# Side-chain swaps in a nanobody against a DUF559 protein

The target is a DUF559 domain-containing protein from Pseudomonadota. The site centers on a helix and the strand that follows it. All structures and binding outcomes here are computed predictions rather than measurements.

Target sequence: MRGADLVSTRRARHLRRVGTDAEAVLWRQLRARSLQGFKFVRQEPIGPYVVDFVCREKRLIIEVDGGQHAGDPHDRIRDAWLAERQYRVLRFWNNDVLGNTAGVLERIVATLRDDGRRTT

Starting nanobody: QVQLVESGGGLVQAGGSLRLSCAASGSTSGILLMGWYRQAPGKQRELVAAIANGGGTDYGDFVKGRFTISRGNAKNTVYLQMNSLSVEDTAVYYCAALTQESGGVVFMYWGQGTQVTVSS

In silico complex, binder last:
Amino acid sequence: MRGADLVSTRRARHLRRVGTDAEAVLWRQLRARSLQGFKFVRQEPIGPYVVDFVCREKRLIIEVDGGQHAGDPHDRIRDAWLAERQYRVLRFWNNDVLGNTAGVLERIVATLRDDGRRTT
Amino acid sequence: QVQLVESGGGLVQAGGSLRLSCAASGSTSGILLMGWYRQAPGKQRELVAAIANGGGTDYGDFVKGRFTISRGNAKNTVYLQMNSLSVEDTAVYYCAALTQESGGVVFMYWGQGTQVTVSS
Repeated sequence: MRGADLVSTRRARHLRRVGTDAEAVLWRQLRARSLQGFKFVRQEPIGPYVVDFVCREKRLIIEVDGGQHAGDPHDRIRDAWLAERQYRVLRFWNNDVLGNTAGVLERIVATLRDDGRRTT
Repeated sequence: QVQLVESGGGLVQAGGSLRLSCAASGSTSGILLMGWYRQAPGKQRELVAAIANGGGTDYGDFVKGRFTISRGNAKNTVYLQMNSLSVEDTAVYYCAALTQESGGVVFMYWGQGTQVTVSS
């Protein structure tokens, strides 16, 4: 492995670890049907993407972002691809997950209960 | 509640050009990304081009530099300049808008589609 590749690998692992803390906090609240009995799966492949969390029954995807890609069209194109396939995508900043976990969970529950496809 | 109106489709000879337009109206302040998708008979809908609010763009692999998406930021209108068209580009082209709805969920709106037919 070339030295530049090694440095890039270390940076990628570091950035993933920073985001992993927020993901771990949220996963502890979602796993084992802990959030009102809904089943979430972590790091789940959907098409060409791996999503942070998904409740397939409600077609709700939860993503936790560091904000570094806020202007990047790739995140928006990913969201569009998922939305085309009837997934709802709900994004939270790492800071919000870590600093206001209760508020994040309330938003997730509200979204789960709002089916988005209800007739009438 | 976003409405999308496409125009500019039609019949064109192979090697020719077309320019598609799409205008968004309604609750457009939440639009994060606009773009074009296409669907040929018997095939799945696929991304042609997308442009995010920040101006970043992405294209389907098949575009290979032949198409260019652009947007006038003040008008919520996107254009697709299609050059060097071939028979394989024959499809219904759909304008799409990714919007952020109340509650932070992103949602996709679609136009009715415009037919592009490329004859040899």

Numbering runs sequentially along each chain, not by an antibody scheme. At the outset, binder L32, L33, A50, A52 and D58 cover the near end of the target helix, at P73, R76 and I77. Binder L98, M108 and W110 continue along it to target E84, while V105 and V106 of CDR3 meet the target strand at R88 and V89. Each round is compared with the parent, the best design so far.

## Round 1: G54D

If the binder is given G54D, it is predicted to bind the target worse. G54 in CDR2 has no stable contact, and with aspartate the binder cannot be placed reliably. No lost contact accounts for this, and the parent stays.

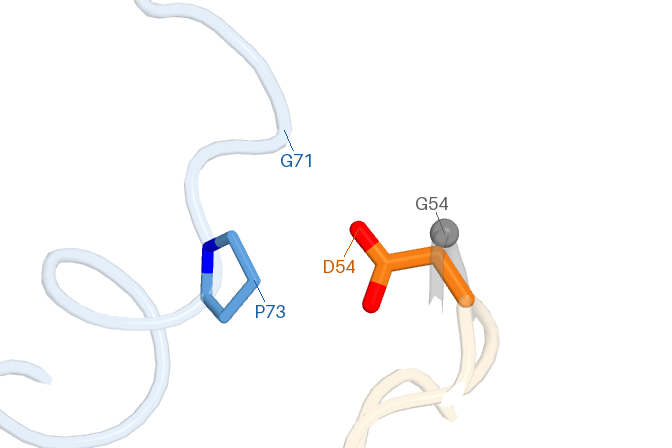
G54D near target G71 and P73, with the old side chain gray, the new one orange and target residues blue. Each close-up shows one of several predicted models, with close polar atoms joined by dashes; the text counts only contacts that most of the models share.

## Round 2: L33Y

The L33Y variant is expected to bind the target less well. L33 in CDR1 rests against target R76 and I77, whereas the tyrosine variant finds no convincing position. The rigid ring may be too large for this spot, and leucine is kept.

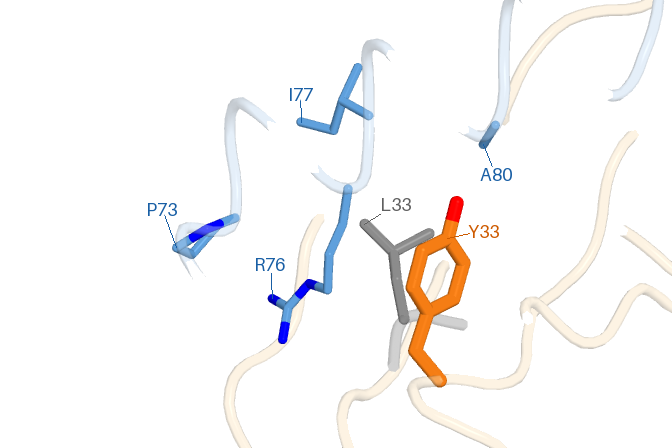
L33Y with target P73, R76, I77 and A80.

## Round 3: G56N

With G56N, the binder likely ranks below the parent. G56 in CDR2 just grazes target P73, and asparagine leaves the docking uncertain. A polar amide may be a poor partner for the nonpolar proline ring. The swap is dropped.

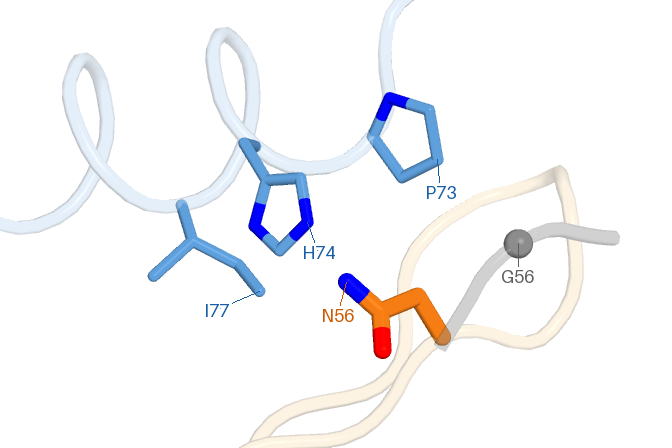
G56N with target P73, H74 and I77.

## Round 4: L98D

Following L98D, predicted binding is reduced. L98 in CDR3 lies against target R76, D79 and A80, and no dependable complex emerges with aspartate. Presumably it is costly to trade a hydrophobic contact for a carboxylate beside target D79. Leucine stays.

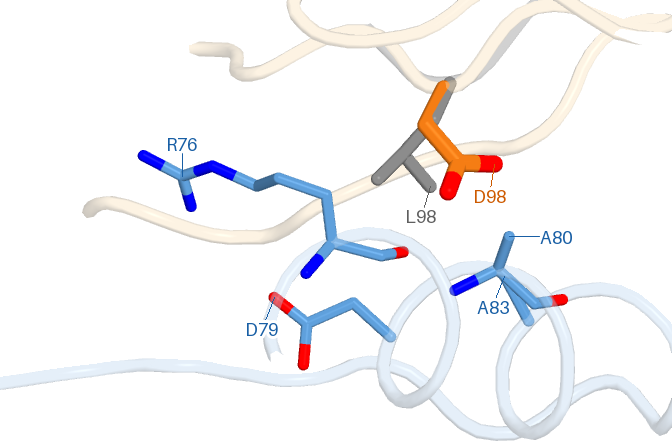
L98D, laid onto the earlier design's pose, with target R76, D79, A80 and A83.

## Round 5: D58G+V106I

The modeled complex suggests that D58G+V106I tightens binding relative to the parent. In CDR3, I106 keeps valine's contact with target V89, adds a backbone-to-backbone hydrogen bond to it and reaches target D79. In CDR2, G58 only brushes target P73 and I77, where aspartate sat firmly against I77. Binder L33 also loses I77.

The added contacts point to isoleucine as the helpful change, though neither swap is tested alone. Both go into the new parent.

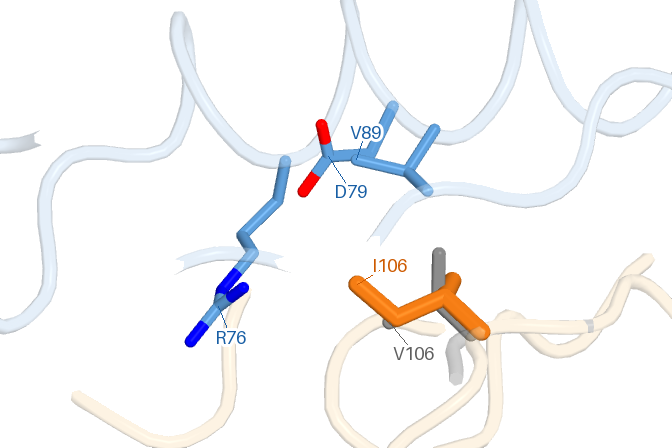
V106I with target R76, D79 and V89.

## Round 6: G54D+G58D

For the G54D+G58D variant, predicted binding stays about the same. Binder D58 settles back against target I77, and D54 skims target G71 and P73. Binder M108 gains target A83 while binder A52 loses P73, so the changes may roughly cancel. The parent is retained.

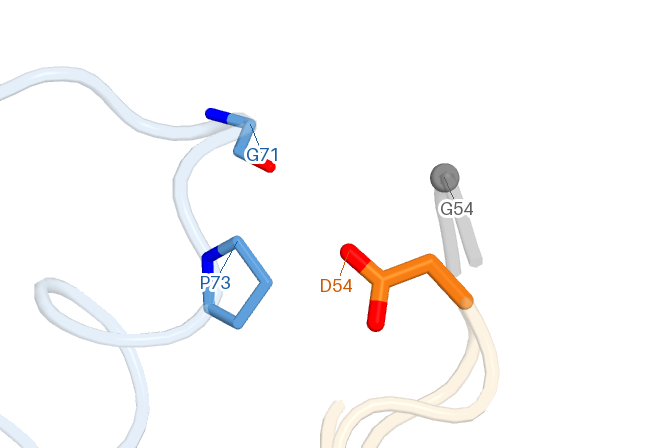
G54D with target G71 and P73.

## Round 7: G54D

Given G54D alone, the parent is expected to bind far worse. Binder G54 again has no lasting contact, and the variant cannot be docked with confidence. So D54 is tolerated alongside D58 and I106 together, but in neither of the other backgrounds, a dependence the contacts do not explain. Glycine stays.

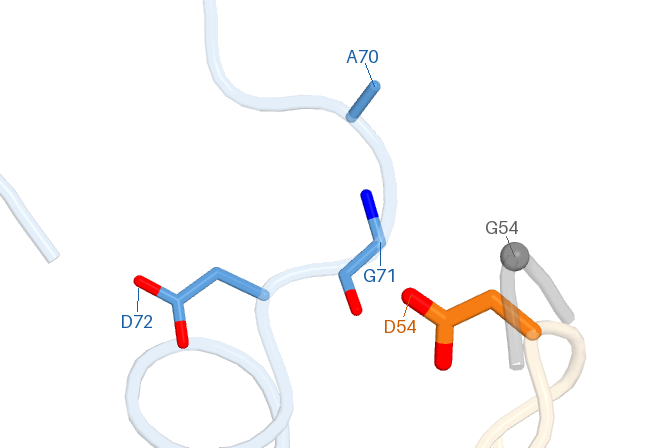
G54D with target A70, G71 and D72.

## Round 8: G58D+T99Y

The G58D+T99Y variant is predicted to bind far better. Binder D58 regains full contact with target I77, while CDR3 position 99 has no steady partner as either threonine or tyrosine. The surrounding interface shifts: binder L33 gains target I77 and A80, framework Y37 meets target E84, and binder L47 and A50 leave I77.

Tyrosine might act indirectly by shaping CDR3, but its effect is not separated from that of the aspartate. Both are carried forward.

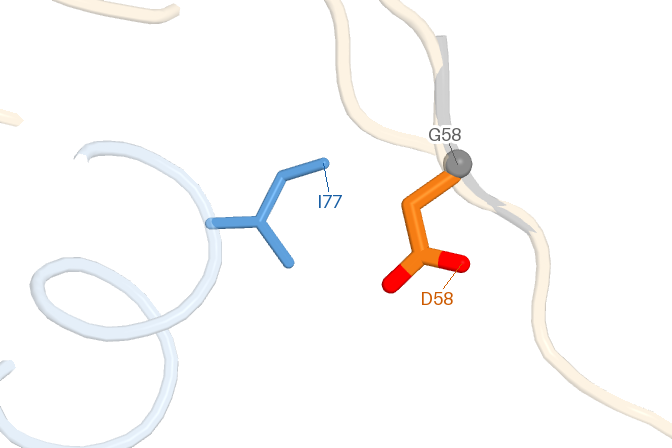
G58D with target I77, the old binder laid onto the new pose.

## Round 9: I106T+Y109W

With I106T+Y109W, the binder likely ranks below the parent. Binder T106 keeps the backbone pairing with target V89 and adds another hydrogen bond to that backbone, but loses isoleucine's packing against D79 and V89. In CDR3, W109 reaches target R118 where tyrosine had no stable contact, and binder E101 forms a salt bridge to the same arginine. The lost packing may outweigh these gains, and neither swap is kept.

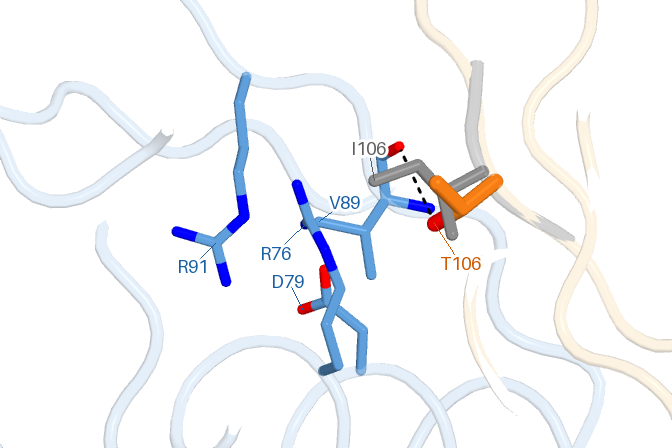
I106T with target R76, D79, V89 and R91.

## Round 10: G103D+F107T

Following G103D+F107T, both in CDR3, computed binding is reduced. G103 lightly touches target L90 and R107; aspartate makes a salt bridge with target R118 but sits near the like charge of target D114. T107 gives up phenylalanine's contact with R118 for glancing ones with target A83 and R88, and framework R45 loses its hydrogen bond to the backbone of target E84. Repulsion and lost packing could both contribute. The parent stands.

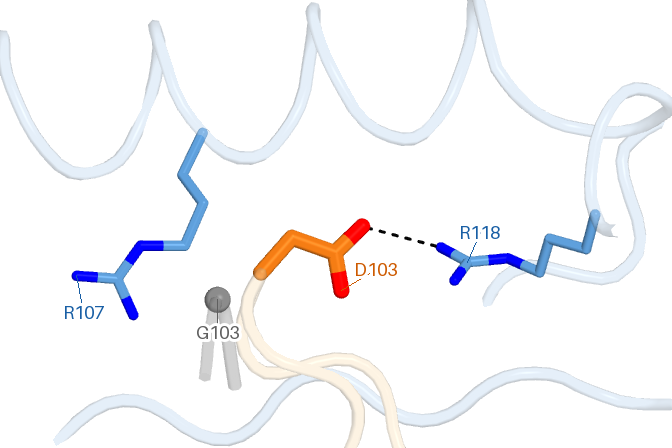
G103D with target R107 and R118.

## Round 11: G104I+F107Y

The modeled complex suggests that G104I+F107Y loosens binding greatly. G104 in CDR3 skims target V89, L90 and R91, whereas isoleucine presses against target L90, F92 and R107. Binder Y107 only grazes target A83 and R118, binder V105 loses target T111, and the R45 hydrogen bond disappears again. Added bulk may push the loop out of its seat, so new contacts need not mean a better fit. Both swaps are dropped.

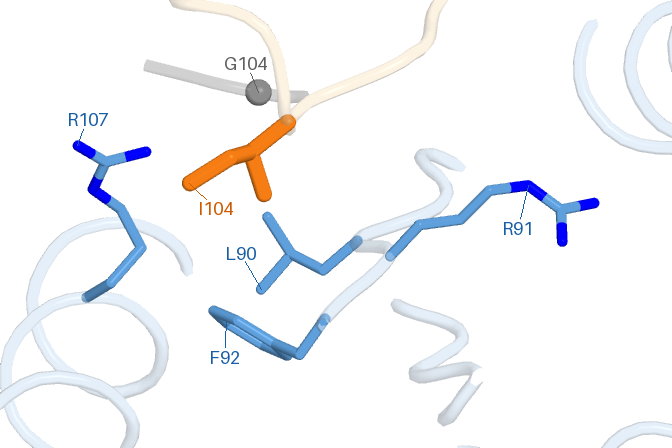
G104I with target L90, R91, F92 and R107.

## Round 12: G103Y+M108R

For the G103Y+M108R variant, computed binding deteriorates sharply. In the parent, M108 lies across target A80, A83 and E84, and G103 sits lightly by target L90 and R107. The variant has no trustworthy placement. A charge over two alanines, a large ring in place of glycine, or both could be responsible. The parent is unchanged.

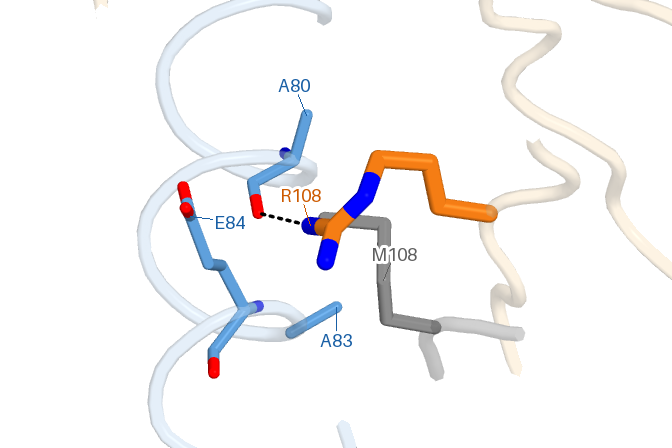
M108R with target A80, A83 and E84.

## Round 13: G56T

If the binder is given G56T, it is predicted to bind the target better. Glycine's marginal touch on target P73 becomes proper packing. Threonine offers the proline ring a methyl group, which may be why it fares better than asparagine, although that swap was made in a different parent. T56 is carried forward.

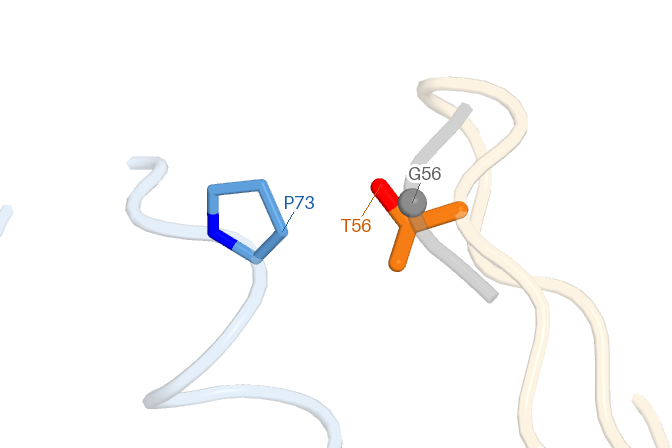
G56T with target P73.

## Round 14: D58K+E101D

The D58K+E101D variant is expected to bind the target better. Binder K58 lies against target I77 as aspartate did, and its long aliphatic stem plausibly suits isoleucine. In CDR3, E101 sits close to the acidic target D114, while the shorter D101 has no persistent contact, which may relieve repulsion. The credit cannot be divided, and both join the parent.

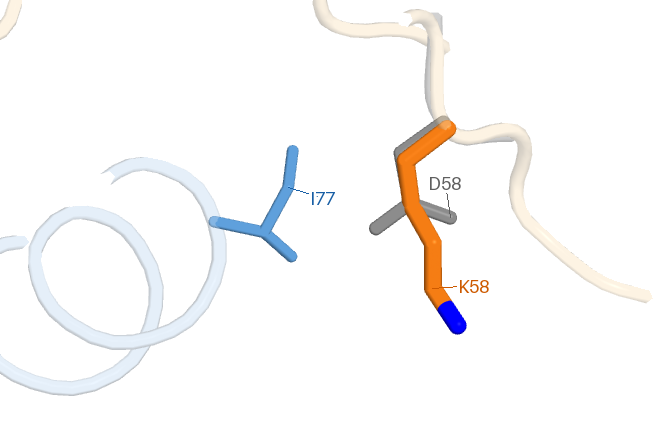
D58K with target I77.

## Round 15: L32V+G103P

With L32V+G103P, the binder likely ranks below the parent. V32 in CDR1 still meets target R76, P103 keeps the backbone hydrogen bond that glycine now makes to target R107, and binder Q100 even gains a hydrogen bond to R76. The contacts do not explain the decline, though a smaller side chain or a stiffer loop might. Neither swap is kept.

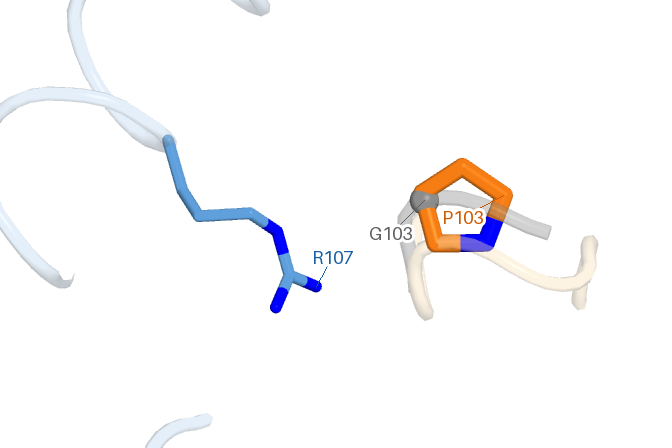
G103P with target R107.

## Round 16: A52D+M108L

Following A52D+M108L, predicted binding is greatly reduced. CDR2 position 52 trades a faint contact with target R76 for one with P73, now carrying a charge. Binder L108 holds target A83 and E84 but loses A80, as does binder L33. Uncovering A80 and placing a carboxylate by the proline are both plausible costs. The parent stays.

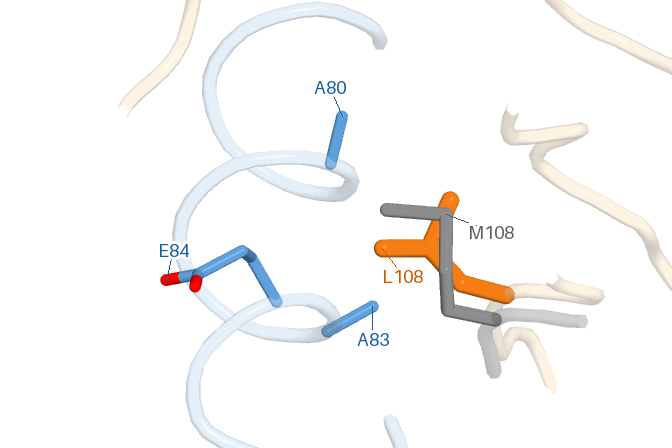
M108L with target A80, A83 and E84.

## The resulting design: G56T+D58K+T99Y+E101D+V106I

The best design overall comes from round 14 and is predicted to bind far better than the start, with a confidently modeled interface.

Final sequence: QVQLVESGGGLVQAGGSLRLSCAASGSTSGILLMGWYRQAPGKQRELVAAIANGGTTKYGDFVKGRFTISRGNAKNTVYLQMNSLSVEDTAVYYCAALYQDSGGVIFMYWGQGTQVTVSS

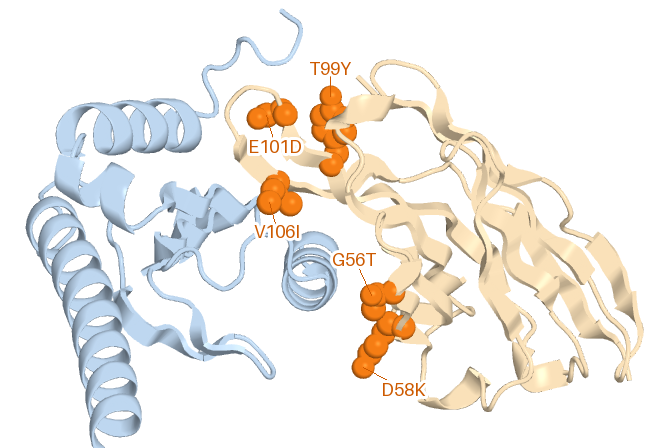
The whole final complex, with the target pale blue, the binder pale orange and side chains that differ from the start as orange spheres.

## What this target wants from a binder

The predictions favor largely nonpolar cover along the target helix. Binder L32 and L33 meet target R76, while L33, L98 and M108 converge on target A80. Target P73 favors a compact threonine at binder 56, the only gain isolated by a single swap. Target I77 accepts aspartate or lysine at 58, with lysine in the best design. At the far end, framework Y37 and W110 flank target E84, and R45 forms a salt bridge with it.

Along the strand, the favored CDR3 has hydrophobic V105 against target R88 and T111, and I106 against target D79 and V89, with its backbone paired to V89. It keeps glycines at 103 and 104 and phenylalanine at 107. It also carries Y99 and D101, which make no steady target contact and each arrived with another swap.

The predictions disfavor tyrosine at binder 33, asparagine at 56, aspartate at 98 and, in most backgrounds, aspartate at 54. Paired swaps argue more tentatively against a polar residue at 106, replacing G103, G104, F107 or M108, and bringing an acid close to target D114. An extra hydrogen bond or salt bridge does not rescue the variants that give up packing at binder 106 or 107.